Reading a nanobody interface on the G domain of Era

An asparagine in a target loop, with the nanobody's CDR3 gathered around it, is the landmark of this site. Beside it lie a short strand and a helix bearing several leucines. The target is the Era-type G domain of the Escherichia coli GTPase Era. Everything said here about structures and binding comes from computed predictions, with nothing measured.

Target sequence: YCGFIAIVGRPNVGKSTLLNKLLGQKISITSRKAQTTRHRIVGIHTEGAYQAIYVDTPGLHMEEKRAINRLMNKAASSSIGDVELVIFVVEGTRWTPDDEMVLNKLREGKAPVILAVNKVDNVQEKADLLPHLQFLASQMNFLDIVPISAETGLNVDTIAAIVRKHLPE

Starting nanobody: QLQLVESGGGLVQPGGSLRLSCEASGFTSDIGPMYWYRQAPGKQRELVAFISYLGVAIYADSVKGRFTISRDNAKNTVYLQMNSLRPEDTAIYYCAKNGPYPGSGEQYWGKGTPVTVSS

In silico complex, binder last:
Amino acid sequence: YCGFIAIVGRPNVGKSTLLNKLLGQKISITSRKAQTTRHRIVGIHTEGAYQAIYVDTPGLHMEEKRAINRLMNKAASSSIGDVELVIFVVEGTRWTPDDEMVLNKLREGKAPVILAVNKVDNVQEKADLLPHLQFLASQMNFLDIVPISAETGLNVDTIAAIVRKHLPE
Amino acid sequence: QLQLVESGGGLVQPGGSLRLSCEASGFTSDIGPMYWYRQAPGKQRELVAFISYLGVAIYADSVKGRFTISRDNAKNTVYLQMNSLRPEDTAIYYCAKNGPYPGSGEQYWGKGTPVTVSS
């Protein structure tokens, strides 16, 4: 099982922290040079027969797909295609114009989107979280909406389980 | 045909308990959040409980500590255990689920199950 998973969101919502928790300490990170050059890979998680290739964009151009397939040294020919799942990370009860820009981009795409509502451990008024989730649910039809804390690992296993379910053979 | 069917409502005395059920059918995937809303007479519908696919639950303050949402993904069913019921919990209770496609923006709703809390 192998596929591309996008992690997207505005700066400072905790994407890197979530990614590090999803990668755990059970996998090897590919070179940081590969992450920062041409290929947009931000991490690779391998567990048994499952391999999630995390990228920083919800859409890959054909040249980018081919470059990533070559880098992986196993041409799963055309079997690694488009992004299989997008993880859209937002922060608590904050919703900014930058979040709106990301959302609008995701509405144009075809990949299923899960919404990770990060930093819920920092929400002082938990009563505000439920109306905010209702607002977010009205913005697009997310595959799932998961309140998490990437810092503490709270509910990150729910994200990981959904990722595994979306990896193609 | 996508369908949500609530059951388990009824008349109960203050301090009593009820367990609501909602079975979803016709959905191509069991993934996705499920919701319980309620609408009291003359009031707007309010979200009272939320549950993610693997059981992350969030509650409105008005029901926190008294209501418990749960789900059985194998049966595509969501439950609401309501304890310590009060007269202000009297409402029609609806379950909801997001549609199966990310671009649609649709939520699907049941017809509701009435709950009356009265002495």
């Amino acid at each position: 099982y192998c596929g591309f998973i996008a992690i997207v969101g505005r700066p400072n919502v905790g994407k890197s922290t979530l990614l590090n928790k999803l990668l755990g300490q059970k996998i090897s990170i590919t070179s940081r040079k590969a992450q920062t050059t041409r290929h947009r890979i931000v991490g690779i998680h391998t567990e048994g027969a499952y391999q999630a290739i995390y990228v920083d964009t919800p859409g890959l151009h054909m040249e980018e797909k081919r470059a990533i397939n070559r880098l992986m040294n196993k041409a799963a020919s055309s079997s690694i295609g488009d992004v299989e799942l997008v993880i859209f990370v937002v922060e608590g009860t904050r919703w900014t114009p930058d979040d709106e820009m990301v959302l609008n981009k995701l509405r144009e795409g075809k990949a299923p989107v899960i919404l990770a509502v990060n930093k819920v451990d920092n929400v002082q008024e938990k009563a505000d979280l439920l109306p905010h989730l209702q607002f977010l649910a009205s913005q697009m039809n997310f595959l799932d909406i998961v309140p998490i804390s990437a810092e503490t690992g709270l509910n990150v296993d729910t994200i990981a389980a959904i990722v595994r379910k979306h990896l193609p053979e | 045909q996508l369908q949500l069917v609530e059951s388990g409502g009824g008349l109960v005395q203050p301090g009593g308990s009820l367990r609501l059920s909602c079975e979803a059918s016709g959905f191509t995937s069991d993934i996705g959040p499920m919701y319980w809303y309620r609408q009291a007479p003359g009031k707007q519908r309010e979200l009272v409980a939320f549950i993610s696919y693997l059981g992350v639950a969030i509650y409105a303050d008005s029901v926190k500590g008294r209501f418990t949402i749960s789900r059985d993904n194998a049966k595509n069913t969501v439950y609401l255990q309501m304890n310590s019921l009060r007269p202000e919990d009297t409402a029609i209770y609806y379950c909801a689920k997001n549609g199966p496609y990310p671009g649609s923006g649709e939520q699907y709703w049941g017809k509701g199950t009435p709950v009356t809390v009265s002495s």

Numbering is sequential along each chain, with no antibody scheme, so any residue above 119 belongs to the target. The asparagine is Asn141. At the start, the binder's CDR1 lies along Leu143 and Asp144 and reaches Lys165, while CDR2 covers a nonpolar patch including Leu130, Leu133 and Pro147. Each round modifies the template, meaning the best design so far, and is judged against it.

Round 1 makes Val56Ile in CDR2, which is predicted to be neutral. Valine rests against target Pro147 and Asn155, and isoleucine keeps both while reaching Thr158. The added nonpolar surface seems to count for little, and Val56 stays.

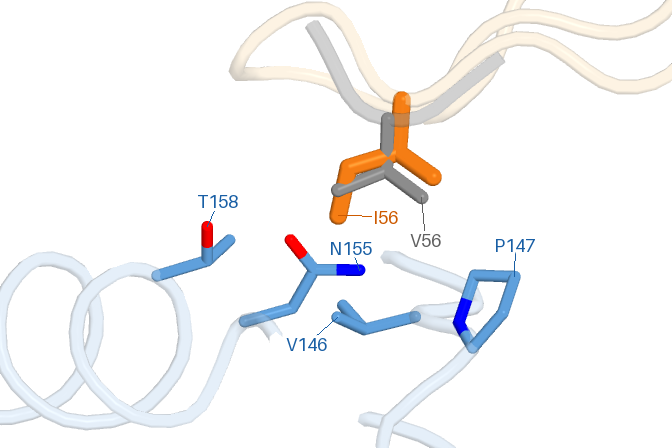
Val56Ile near target Pro147, Asn155 and Thr158, with the old side chain gray, the new one orange and target residues blue. Each close-up shows one of several predicted models, with close polar atoms joined by dashes; the description keeps to bonds found in a majority of the models.

Round 2, Asn98Arg in CDR3, ranks about level with the template. Asparagine only grazes target Asn141 and Phe142, whereas arginine hydrogen bonds to Asn141 and the backbone of Ala137. Binder Phe50 meanwhile loses Leu133, which may offset the gain. The substitution is not kept.

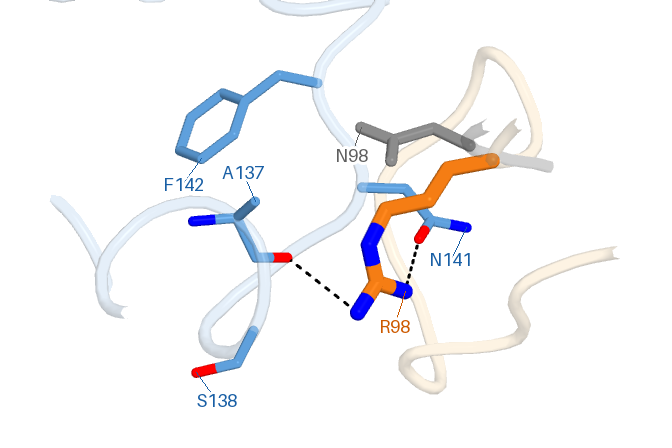
Asn98Arg with target Ala137, Asn141 and Phe142.

Round 3 pairs Val56Glu with Gly105Ile in CDR3, and is expected neither to help nor to hurt. Glutamate retains valine's contacts and adds a salt bridge to target Lys126 and a hydrogen bond to Asn155. Isoleucine lies against Ser138, Gln139 and Met140, where glycine hardly reached the target. Losses elsewhere, including binder Ile31 against Lys165, may cancel these additions, and the template stands.

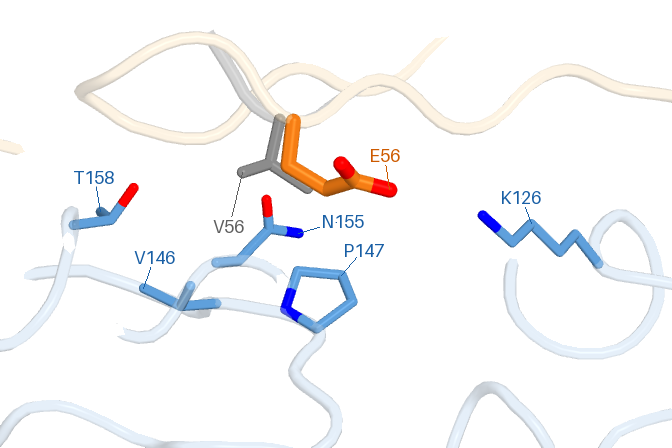
Val56Glu with target Lys126, Pro147 and Asn155.

Round 4 tries Tyr53Lys in CDR2, leaving predicted binding about the same. Tyrosine's hydrogen bond to target Lys165 disappears, but the backbone bond to Asp144 survives and lysine settles against that residue. The nanobody shifts, trading some CDR1 contacts for others, including ones from Leu54. Tyr53 is retained.

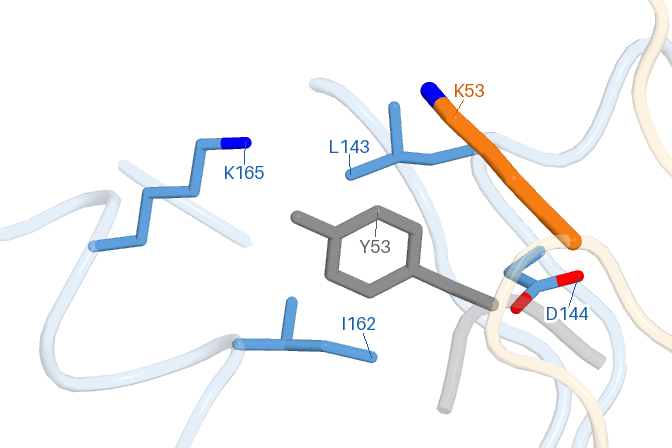
Tyr53Lys with target Asp144 and Lys165.

In round 5, Pro33Asn in CDR1 is predicted to be neutral. Proline leans on target Asp144, while asparagine adds hydrogen bonds to Asp144 and the backbone of Ile145. Neighbouring binder Gly32 loses its main-chain bond to Leu143, so this looks like an even exchange, and proline stays.

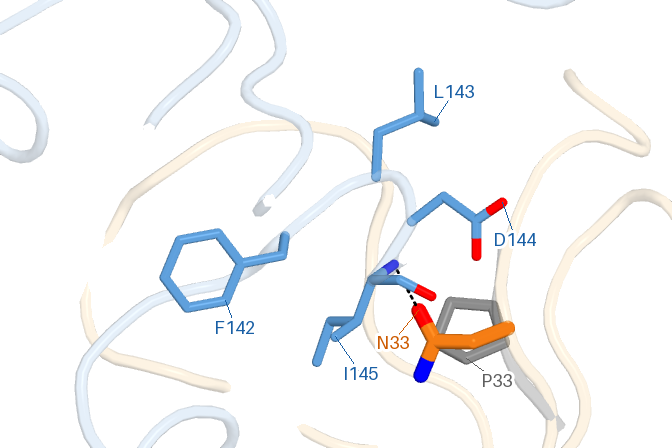
Pro33Asn beside target Leu143, Asp144 and Ile145.

Round 6 combines Pro33Ile with Phe50Arg in CDR2 and gives a poorer predicted binder. Isoleucine contacts target Asp144 and Ile145. Arginine gives up phenylalanine's packing against Leu133, Ile145 and Pro147, merely brushing Ala137, and the nanobody moves. Putting a charge on a nonpolar patch is a plausible cause, although the two substitutions are not separated. Both are dropped.

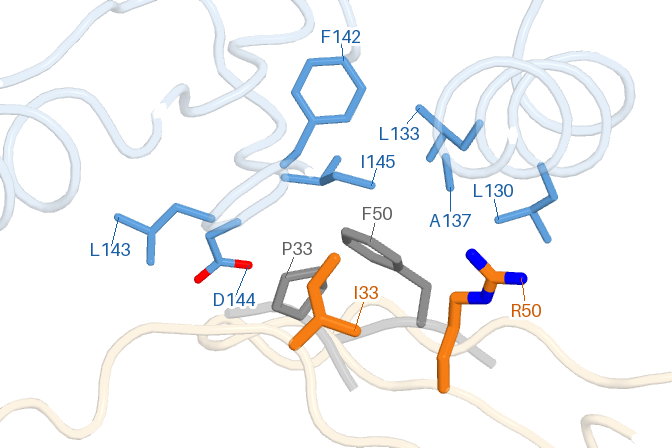
Pro33Ile and Phe50Arg with target Leu133, Ala137, Asp144 and Ile145.

Round 7 makes Glu106Asp in CDR3, which is predicted to strengthen binding. Glutamate scarcely meets target Asn141, but with aspartate the backbone at this position hydrogen bonds to it. Binder Tyr53 also gains contact with Ile162. Since the charge is unchanged, the shorter side chain may simply let the loop sit better. This design becomes the template.

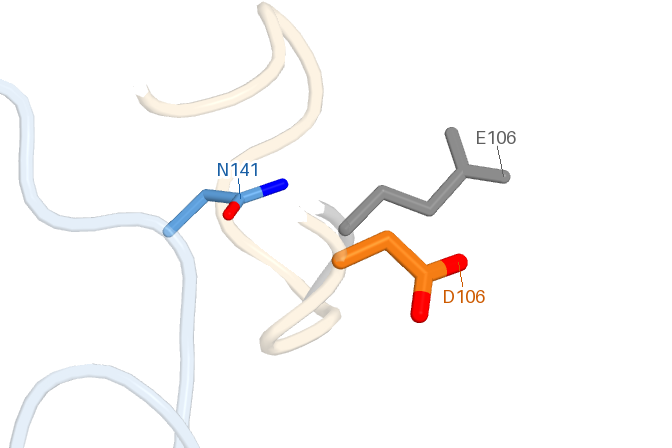
Glu106Asp beside target Asn141.

Round 8, Ile31Met in CDR1 with Tyr101Ile in CDR3, ranks lower. Methionine keeps target Ile162 and Lys165 but loses Leu143, and position 101 no longer bonds to Asn141 through its backbone. The salt bridge from binder Asp30 to Lys165 also goes. Either substitution could be responsible, and neither is carried forward from this round.

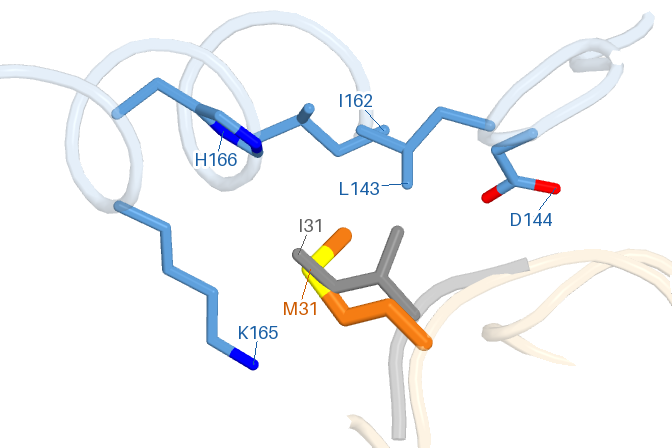
Ile31Met with target Leu143, Ile162 and Lys165.

Round 9 introduces Pro33Lys and Asp106Gln, which probably weaken predicted binding. Lysine preserves proline's packing and adds hydrogen bonds to target Asn141 and the backbone of Phe142. Glutamine has no lasting contact, so the bond from position 106 to Asn141 is gone, and binder Ile31 slips off Leu143 and Ile162. The losses may outweigh the gains, and the template is unchanged.

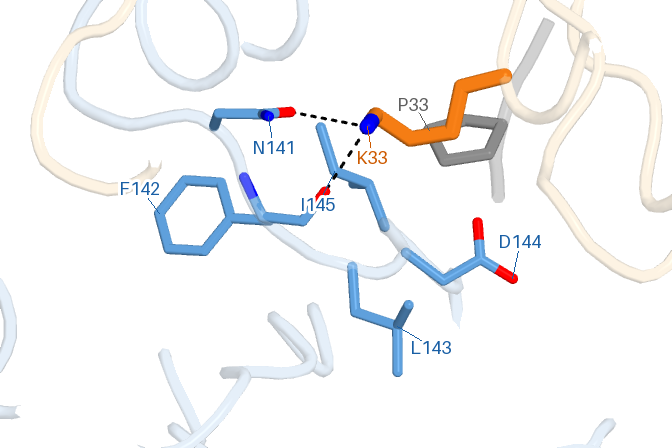
Pro33Lys with target Asn141, Phe142 and Asp144.

Round 10 brings Tyr53Asn and Tyr101Val, a pair expected to hurt. Asparagine keeps the backbone bond to target Asp144 but lacks tyrosine's contacts with Ile162 and Lys165. Valine loses the backbone bond to Asn141, and the nanobody shifts. Both replacements tried at 101 branch close to the backbone, which might disturb the loop, but neither is tested alone. The tyrosines stay.

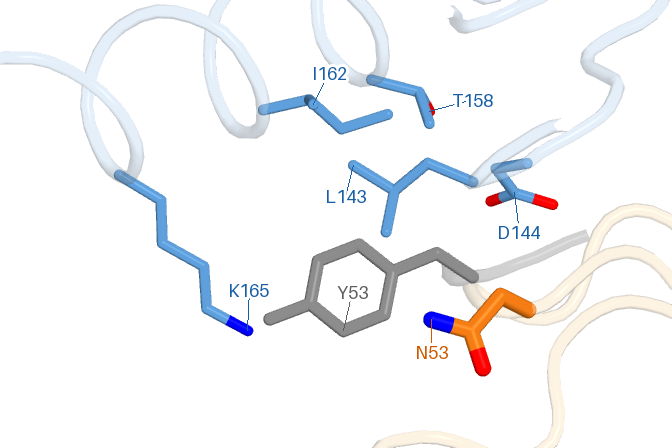
Tyr53Asn with target Asp144, Ile162 and Lys165.

Round 11, Ile58Val in CDR2, ranks slightly lower. Isoleucine spans target Leu130, Leu133 and Pro147. Valine holds both leucines and picks up Leu129 but lets go of the proline. The small cost would fit a side chain that is still nonpolar but has less reach. The template keeps Ile58.

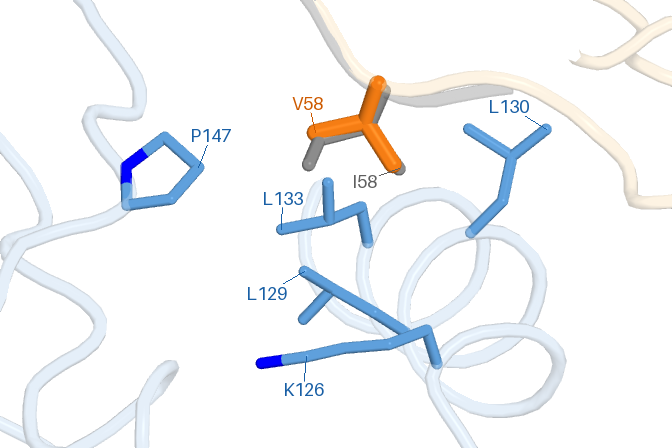
Ile58Val with target Leu129, Leu130, Leu133 and Pro147.

Round 12 tries Ile58Asp, which is predicted to be strongly deleterious. Aspartate touches target Leu130 and bonds to its backbone, but abandons Leu133 and Pro147. Binder Leu47 and Phe50 also lose Leu130 and Ile145, respectively. A carboxylate is costly to strip of water, and a hydrogen bond probably cannot repay that among leucines. It is discarded.

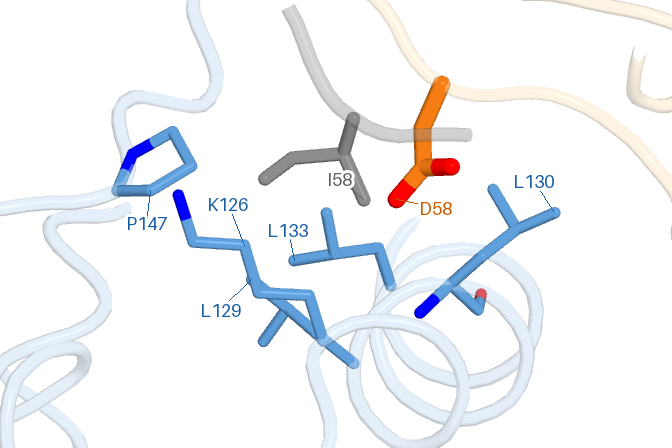
Ile58Asp with target Leu130, Leu133 and Pro147.

Round 13 combines Ile58Tyr and Asp106Tyr, and is predicted to weaken binding. Tyr58 exchanges target Leu130 for Leu129 while keeping Leu133 and Pro147, and Tyr106 preserves the backbone bond to Asn141. These contacts do not readily explain the drop, though binder Tyr53 does lose its hydrogen bond to Lys165. Neither substitution is kept.

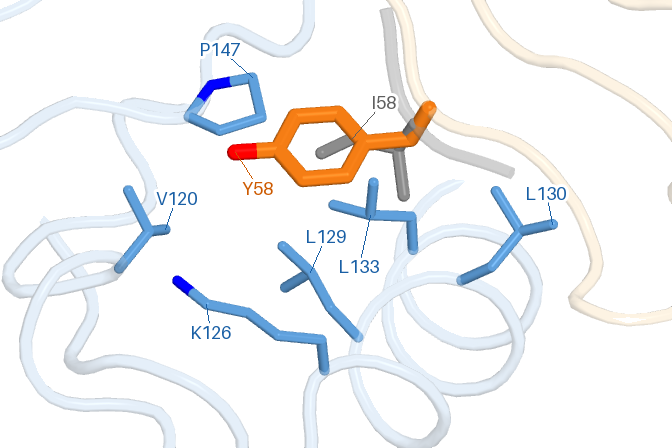
Ile58Tyr with target Leu129, Leu133 and Pro147.

In round 14, Ile58Ala yields a poorer predicted binder. Of isoleucine's target partners, alanine reaches only Leu130. No charge is introduced, so the result suggests that this spot needs some bulk as well as nonpolar character. The template stands.

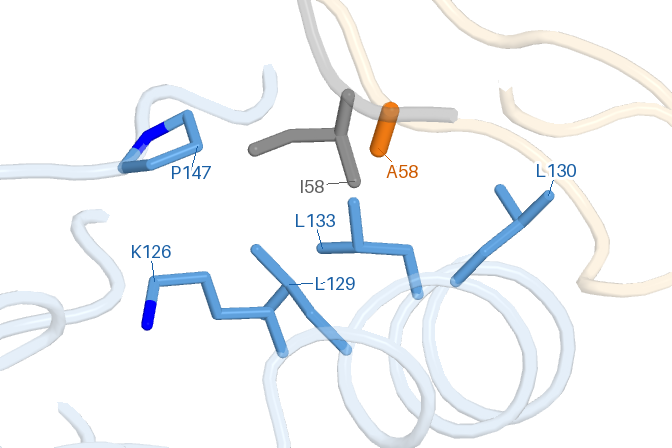
Ile58Ala with target Leu130, Leu133 and Pro147.

Round 15 puts Ile31Met together with Ile58Val, and the pair is predicted to be beneficial. Methionine holds target Leu143 and Lys165 while releasing Ile162, and valine again trades Pro147 for Leu129. Over in CDR3, Asn98 and Asp106 gain hydrogen bonds to Asn141. Valine alone ranks slightly lower on this same template, so methionine appears to help in its company, perhaps by adjusting how the whole nanobody sits. Both enter the template.

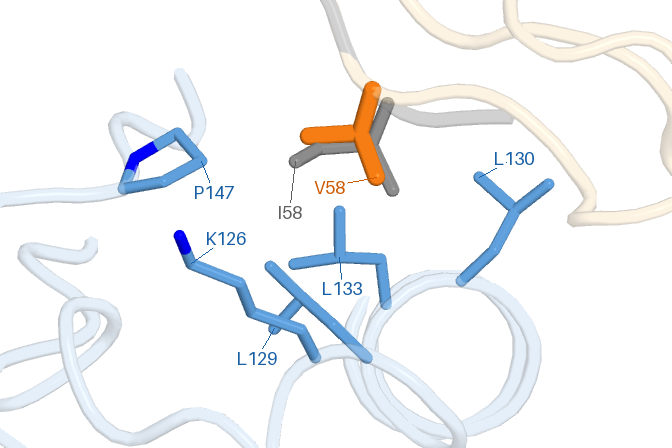
Ile58Val with target Leu129, Leu130 and Leu133.

Round 16 makes Gln107Met in CDR3 and ranks slightly higher. Glutamine only skims target Ala137, and methionine has no consistent partner, so direct contacts do not explain the gain. Elsewhere, framework residues Tyr37 and Asp61 come against target Gln134 and Ala127, which hints at an indirect effect. The substitution is kept.

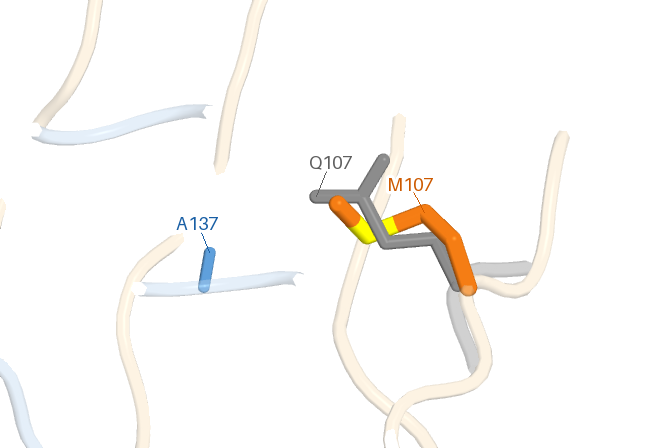
Gln107Met with target Ala137.

The best design overall carries Ile31Met, Ile58Val, Glu106Asp and Gln107Met. It is a far better predicted binder than the starting nanobody, and its interface is modelled with confidence.

Final nanobody: QLQLVESGGGLVQPGGSLRLSCEASGFTSDMGPMYWYRQAPGKQRELVAFISYLGVAVYADSVKGRFTISRDNAKNTVYLQMNSLRPEDTAIYYCAKNGPYPGSGDMYWGKGTPVTVSS

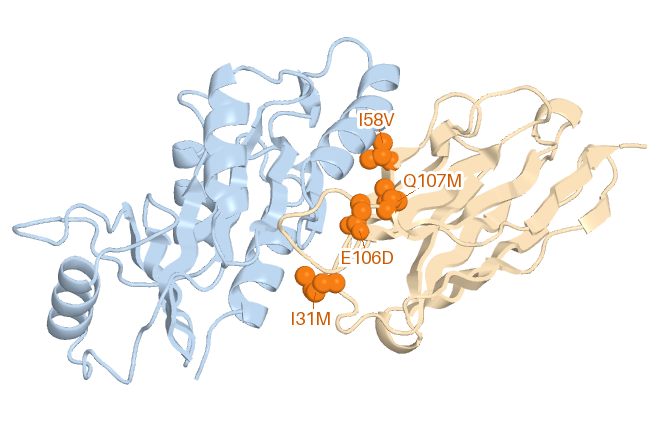
The final complex, with the target pale blue, the binder pale orange and side chains that differ from the start as orange spheres.

For this target, the predictions favor a CDR3 that surrounds Asn141 with hydrogen bonds. Much of this comes from the backbone of binder Gly99, Tyr101, Pro102, Ser104 and Asp106, supported by the short polar side chains of Asn98 and Asp106. Loop shape therefore seems important. Aspartate is preferred to glutamate at 106, and the pairs that replace Tyr101 both rank lower.

Against the target's leucines and Pro147, the predictions favor nonpolar packing, with an aromatic Phe50 and a medium aliphatic residue at 58. That means isoleucine, or valine when accompanied by Met31, whose flexible side chain lies on target Leu143 and Lys165. Binder Gly32 and Tyr53 complete the interface with backbone bonds to Leu143 and Asp144.

The clearest thing to avoid is aspartate at 58. Alanine there is also disfavored, as are the paired changes that include Tyr58 or Arg50. Extra contacts from binder positions 33, 56, 98 or 105 do not reliably improve predicted binding, so judge each substitution by what the rest of the interface gains and loses with it.